# Designing a minibinder against a Metallosphaera hakonensis nucleotidyltransferase

Target sequence: MRRGVKFLSKYYPDYLLIGRVARNIYAIPETTLDIDFLVDLDDKLRLSELMQNLPLDSQIFPKDLGHWQYRLVVRGIRIDLVKPKGFILTEEVISRRRIVNLEKVGKIQVISPEDLALLYVLASMERGVRDLIKAKDVMDYSRARHDFNTDYFLKRCNEHKVIPLCIKLISLDKVDKFPVL

Starting design, a 72-residue minibinder: DDENLVKIRPDDSPRIKAMGRAFLAVQLAFRRPLNYYKRKIAADPGNEDAKRKFRATNRKRIKELVKVVLKF

Computed backbone of the complex, before any changes:
Amino acid sequence: MRRGVKFLSKYYPDYLLIGRVARNIYAIPETTLDIDFLVDLDDKLRLSELMQNLPLDSQIFPKDLGHWQYRLVVRGIRIDLVKPKGFILTEEVISRRRIVNLEKVGKIQVISPEDLALLYVLASMERGVRDLIKAKDVMDYSRARHDFNTDYFLKRCNEHKVIPLCIKLISLDKVDKFPVL
Amino acid sequence: DDENLVKIRPDDSPRIKAMGRAFLAVQLAFRRPLNYYKRKIAADPGNEDAKRKFRATNRKRIKELVKVVLKF
């Protein structure tokens, strides 16, 4: 995993850890073999350069083109490269990254808990209430630790035109009352 | 190895479907030769000729995938 992240960082120095491993930092940890990184896959030149310089015996293949995903395999470790559909990647998203030291990986750049919660809110619009539960878990855990900027989260929700859902998420005690969109 | 093949969904846009078909064509063209050398390496991990041919074949596959990336 350390070598895969080092390789990735050479071509996408602004990568952001997302998905289950990022949620494990901000919520109840789960064991996983997969690791997800938000990278700017619209930058086709960086993607093509990465693909042309793969480490020995590594692979890359498209995983889900409708969701803009590629799977990189380095030393048997699956690394998913993701540009979530509809997510607006700005300099502020990158500047709010957290630097976390993960066992067996070292220092890694992680998406902010606010933008991670937003990613799950956006995913819930296609995948349903389970992703709203994940958004709430990240939010509630981080708020309990005084580590969640609600104003920034709501600004990001407004930028993505999902303010009503985000306000309900902040207000609800349980996810079983979330609206179906 | 179905998990490694690109999935083309009925509700994908025409552009995404075309891109997916192009990726899939590359994957299928290289599947048999890559599996052949992979089996030879599994049977004899010291077979450096098979390893070299696997790597050369995989480099050709990557070149074709890069063409798809840059086209779409």

The site on the target includes a helix carrying Lys44, Ser48 and Met51, a strand from Gln59 to Asp64, and the nearby Leu65, Trp68 and Tyr70. The binder meets it with an opening loop and two helices. All structures and binding effects here are calculated, and only experiments could confirm them. Each design adds substitutions to the working design, the best one so far.

## 1. What does G20P do in the first helix?

Binder Gly20 only grazes target Leu65. With proline there, predicted binding is far weaker, and the substitution is dropped. The binder no longer has a reliable modelled position on the target. Proline cannot donate a backbone hydrogen bond, so it probably distorts the helix.

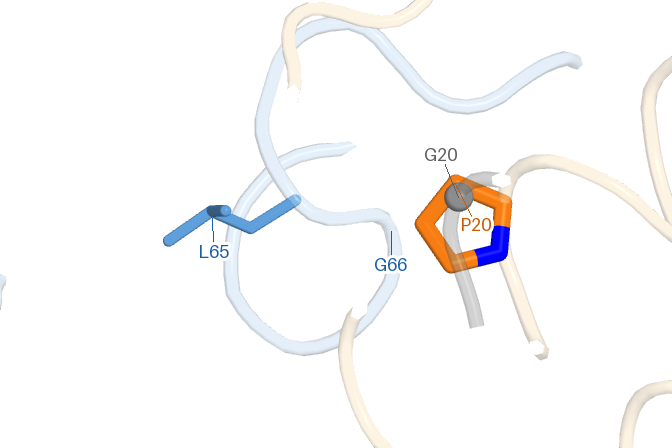
G20P beside target Leu65 and Gly66, with the old side chain in gray, the new one in orange and target residues in blue. Here and below, any dashes link polar atoms that lie close in one sampled model; the text goes by what most predictions agree on, which may be fewer bonds.

## 2. How does A25V affect binding?

Binder Ala25, in the first helix, has no lasting contact with the target. Valine is favored by the calculation and enters the working design. It makes no steady contact either, so the contacts do not explain the gain.

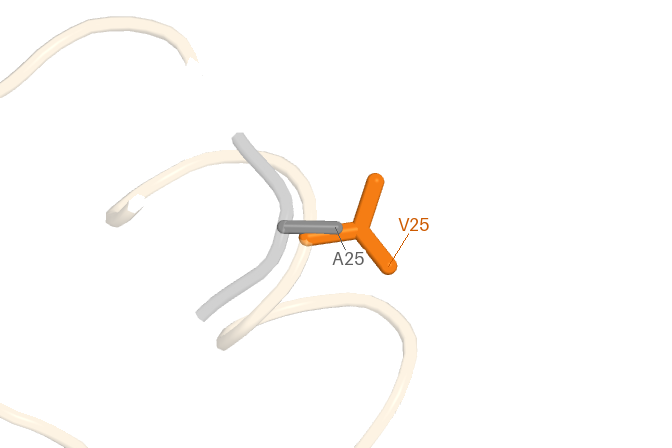
A25V, with no target residue near enough to draw.

## 3. What happens when I16E introduces a charge?

Binder Ile16, in the first helix, rests against target Leu65. The glutamate version is predicted to bind more tightly and is kept. Glu16 forms a salt bridge with target Lys85, which probably outweighs the hydrophobic contact it gives up.

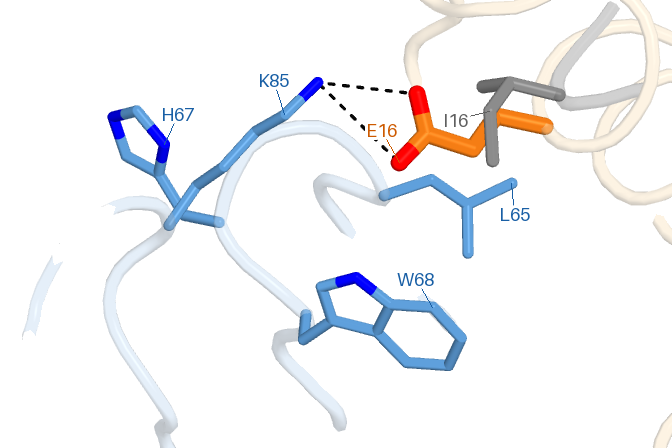
I16E with target Leu65, His67, Trp68 and Lys85.

## 4. What does V68I do in the second helix?

Binder Val68 makes no steady target contact. Isoleucine is predicted to be beneficial and is carried forward. Ile68 also stays off the target, but binder Arg61 now lies against target Phe61. The effect may be indirect, perhaps because isoleucine suits a helix better than valine does.

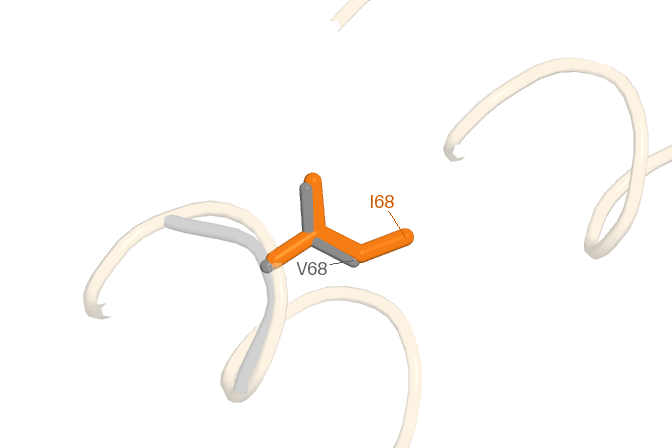
V68I, with no target residue within drawing range.

## 5. How do the two tyrosines of E16Y/F23Y fare?

In the first helix, binder Glu16 pairs with target Lys85, and binder Phe23 sits against target Pro62 and Tyr70. The double substitution is a predicted loss and is set aside.

Tyr16 packs against and hydrogen-bonds to target Trp68. Tyr23 keeps the ring's contacts, adds target Leu65 and hydrogen-bonds to target Tyr70. However, the salt bridge disappears, and binder Leu65 leaves target Met51. These losses may outweigh the new bonds, though the two substitutions cannot be judged separately.

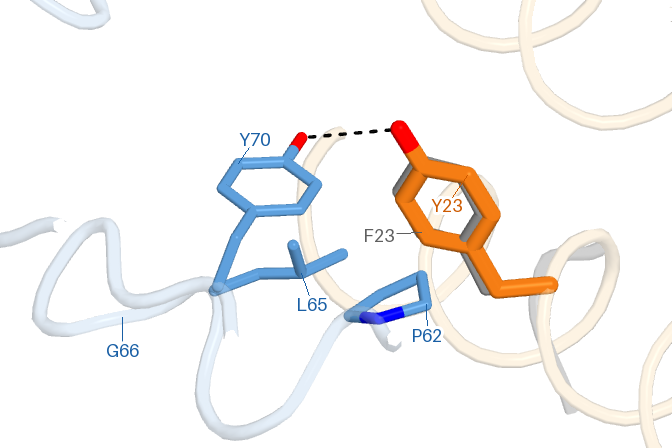
F23Y with target Pro62, Leu65, Gly66 and Tyr70.

## 6. What comes of trading a ring for a charge in Y36K?

Binder Tyr36, in the first helix, does not engage the target. Lysine is predicted to be neutral, and the working design stays as it is. Lys36 finds no partner on the target, which probably explains the indifference.

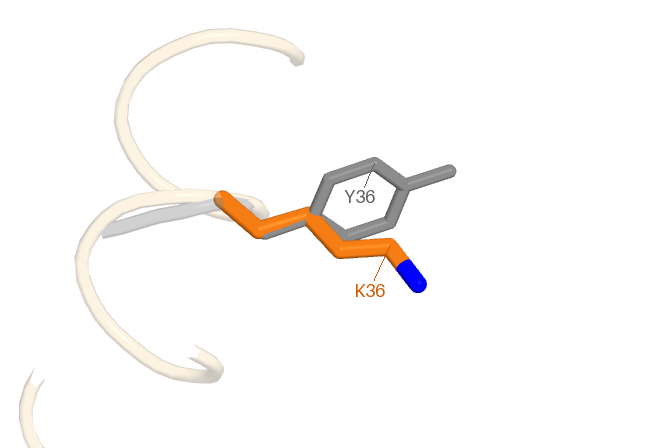
Y36K, with no target residue close enough to show.

## 7. What does M19I/K38R do to the first helix?

Binder Met19 brushes target Leu65, Gly66 and Tyr70, while binder Lys38 hydrogen-bonds to target Gln59. The pair is disfavored by the calculation and discarded. Ile19 packs against target Leu65 and Trp68, but Arg38 has no steady contact. The missing hydrogen bond or the branched isoleucine in a helix could contribute, but neither substitution is tested alone.

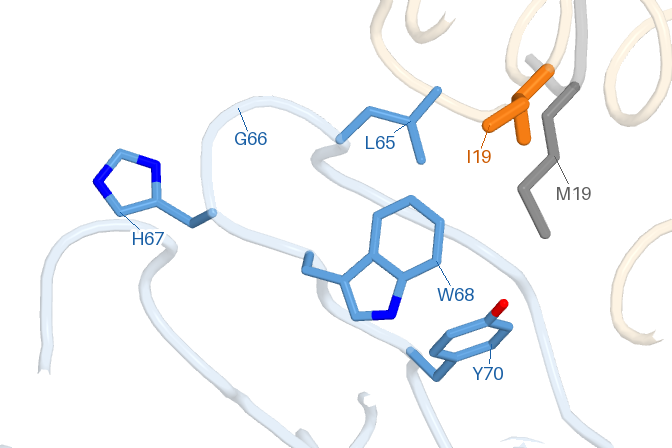
M19I with target Leu65, Gly66, His67, Trp68 and Tyr70.

## 8. What does lengthening an acid with D49E do?

Binder Asp49, in the second helix, has no regular partner on the target. Predicted binding is about the same with glutamate, which is not adopted. Glu49 keeps the charge and still makes no steady contact, so the interface probably changes little.

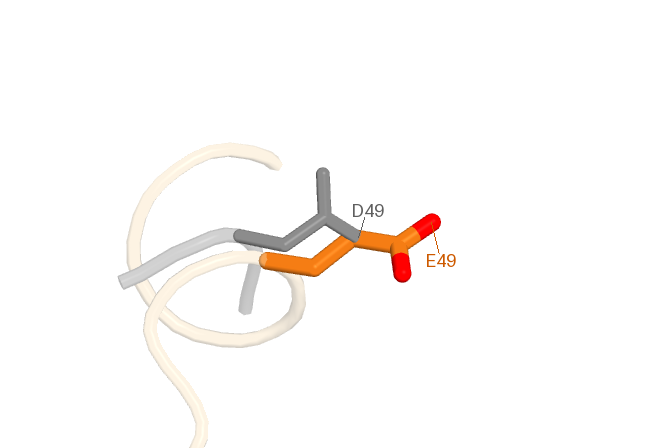
D49E, with no target residue near enough to include.

## 9. How does L70V affect the end of the second helix?

Binder Leu70 leans on Ser48 in the target's helix. The valine version is predicted to bind more weakly, so leucine stays. Val70 has no steady target contact, suggesting that it is too short to span the gap.

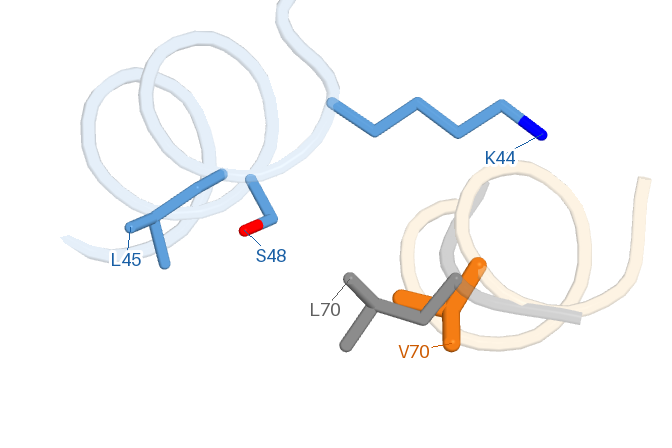
L70V with target Lys44, Leu45 and Ser48.

## 10. What follows when F23L removes a ring?

Binder Phe23 lies against target Pro62 and Tyr70. Leucine is predicted to be deleterious and is not kept.

Leu23 touches target Pro62 and Trp68 but not Tyr70, and binder Glu16 also reaches target Trp68. In the opening loop, binder Val6 leaves target Leu65, and binder Lys7 loses its backbone hydrogen bond to target Lys63. The flat ring probably fits between the target's proline and tyrosine better, helping to seat the loop too.

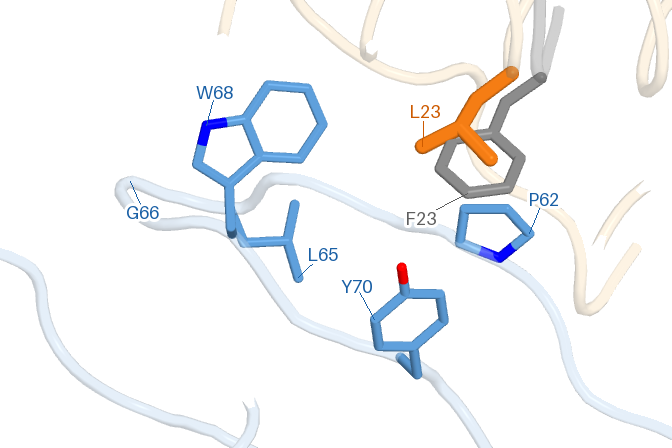
F23L with target Pro62, Leu65, Gly66, Trp68 and Tyr70.

## 11. How does F23R behave at the same spot?

Arginine now replaces the binder ring that packs against target Pro62 and Tyr70. The result is a large predicted loss, and Phe23 remains.

Arg23 touches target Pro62 and hydrogen-bonds to target Tyr70. Binder Asp2 and Glu3 reach target Phe61, and Asp2 pairs with target Arg78. Yet the same Val6 and Lys7 contacts vanish as with leucine, and binder Arg55 leaves target Leu56. A charge in this largely hydrophobic patch probably costs more than the new contacts repay.

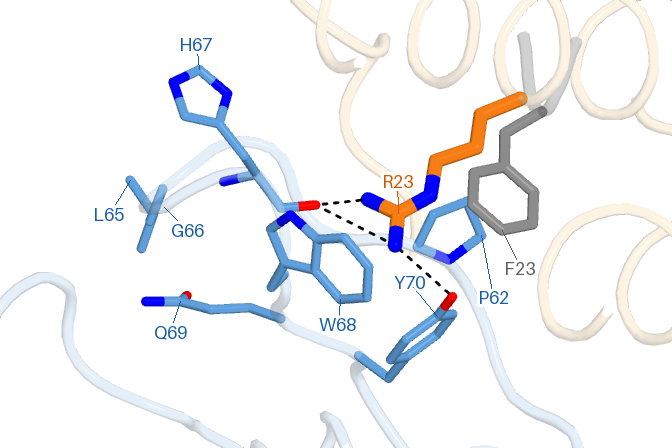
F23R with target Pro62, Leu65, Gly66, His67, Trp68, Gln69 and Tyr70.

## 12. What does a flexible side chain do in L70M?

Binder Leu70 contacts target Ser48. Methionine leaves predicted binding essentially unchanged, and leucine is retained. Met70 packs against target Lys44 instead. Taken with the valine result, this suggests that reaching the target's helix matters more than the exact partner.

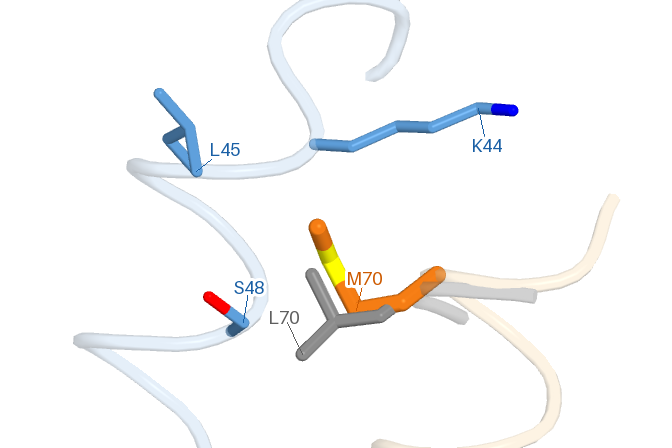
L70M with target Lys44, Leu45 and Ser48.

## 13. What does R9N do in the opening loop?

Binder Arg9 forms a salt bridge with target Asp64. Predicted binding is weaker with asparagine, so arginine stays. Asn9 only skims target Asp64 and His67. Short and uncharged, it cannot replace the salt bridge, which is the likely reason.

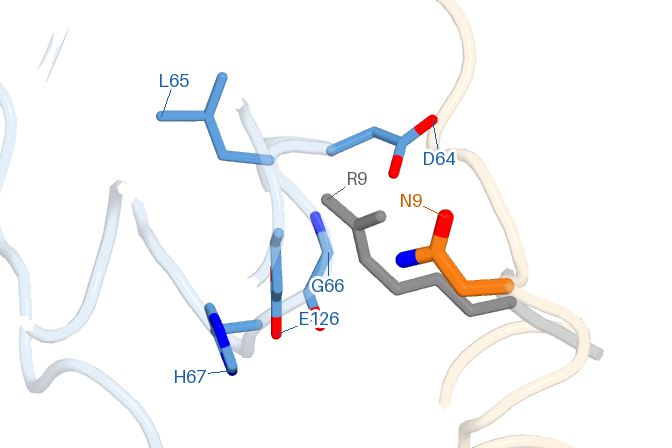
R9N with target Asp64, Leu65, Gly66, His67 and Glu126.

## 14. How does D12M fare in that loop?

Binder Asp12 makes only glancing contact with target Leu65. The calculation shows no clear preference for methionine, and it is not taken up. Met12 packs against target Asp64 and Trp68, but binder Lys7 loses its backbone bond to target Lys63. The two effects may cancel.

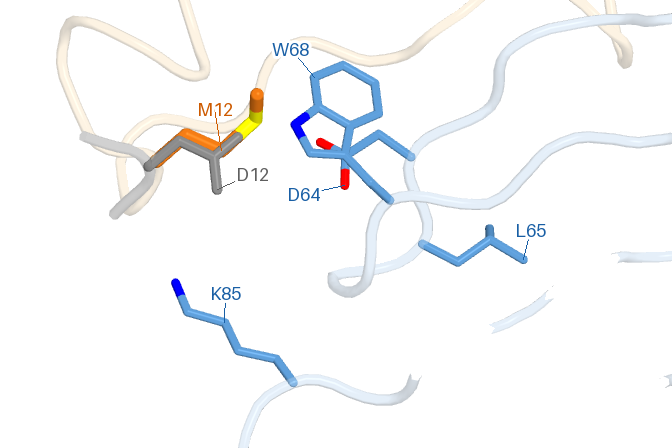
D12M with target Asp64, Leu65, Trp68 and Lys85.

## 15. What does R61Q/I62L do to the second helix?

Binder Arg61 hydrogen-bonds to the backbone of target Ile60 and rests on target Phe61, while binder Ile62 touches target Met51 and Leu54. Together the substitutions are predicted to be neutral, and neither is kept.

Gln61 has no steady contact, and Leu62 holds only target Leu54. Binder Met19 gains packing against target Trp68, which may compensate, though the contacts do not fully explain the result.

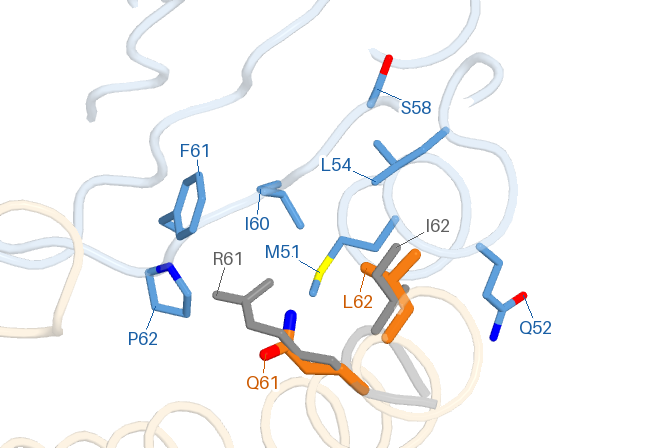
R61Q/I62L with target Met51, Gln52, Leu54, Ser58, Ile60, Phe61 and Pro62.

## 16. What happens when K38L/R61Y removes two positive charges?

Binder Lys38 hydrogen-bonds to target Gln59, and binder Arg61 contacts target Phe61 and the Ile60 backbone. The pair is a predicted gain, and both substitutions join the working design.

Leu38 hardly touches target Gln59, so that hydrogen bond appears dispensable here. Tyr61 preserves the bond to the target Ile60 backbone. Binder Val6, through its own backbone, and binder Gln27 gain hydrogen bonds to the backbone of target Pro62. A closer fit along this strand may explain the gain, but neither substitution can be credited alone.

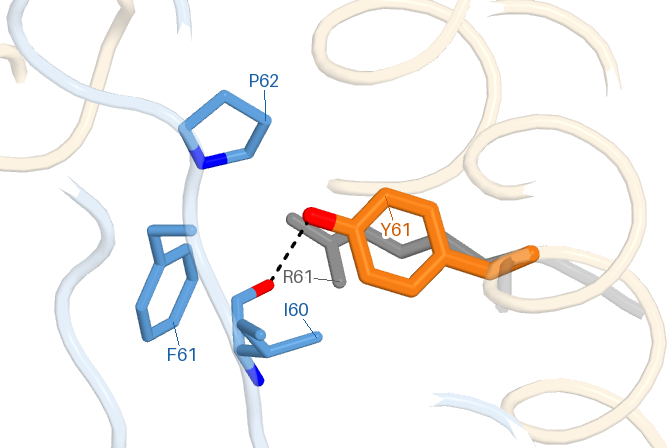
R61Y with target Ile60, Phe61 and Pro62.

## What does this target want from a binder?

The best design overall carries I16E/A25V/K38L/R61Y/V68I. It has a confidently modelled interface and is predicted to bind far more tightly than the starting design.

Final design: DDENLVKIRPDDSPREKAMGRAFLVVQLAFRRPLNYYLRKIAADPGNEDAKRKFRATNRKYIKELVKIVLKF

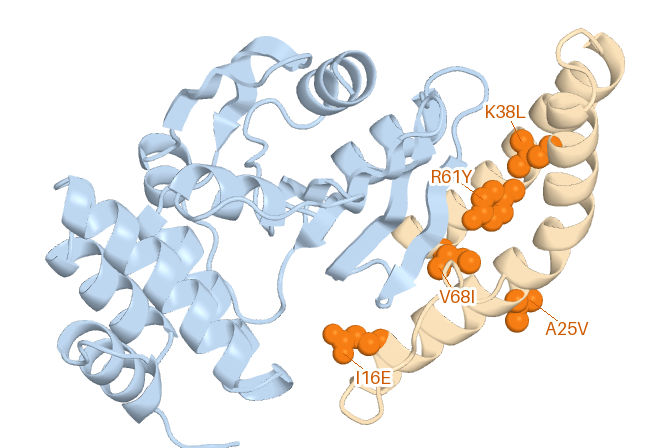
The final complex, with the target in pale blue, the binder in pale orange and side chains that differ from the start as orange spheres.

The predictions favor hydrophobic packing flanked by complementary charges. Phenylalanine is preferred at binder position 23, against target Pro62, Leu65 and Tyr70. Binder Ile62, Leu65, Val66 and Val69 cover target Met51, and position 70 needs a side chain as long as leucine or methionine to reach the same helix.

For charges, the calculation favors binder Arg9, paired with target Asp64 and Glu126, and binder Glu16, paired with target Lys85. Binder Arg55 also pairs with target Asp57, though it is never varied. Binder Val6, Lys7, Gln27, Asn58 and Tyr61 hydrogen-bond to the target's backbone between Ser58 and Lys63.

Tyr61 is favored together with Leu38, while Val25 and Ile68 are predicted to help without steady target contact. Above all, the predictions argue against proline at binder position 20 and arginine at 23. They also disfavor leucine at 23, asparagine at 9 and valine at 70.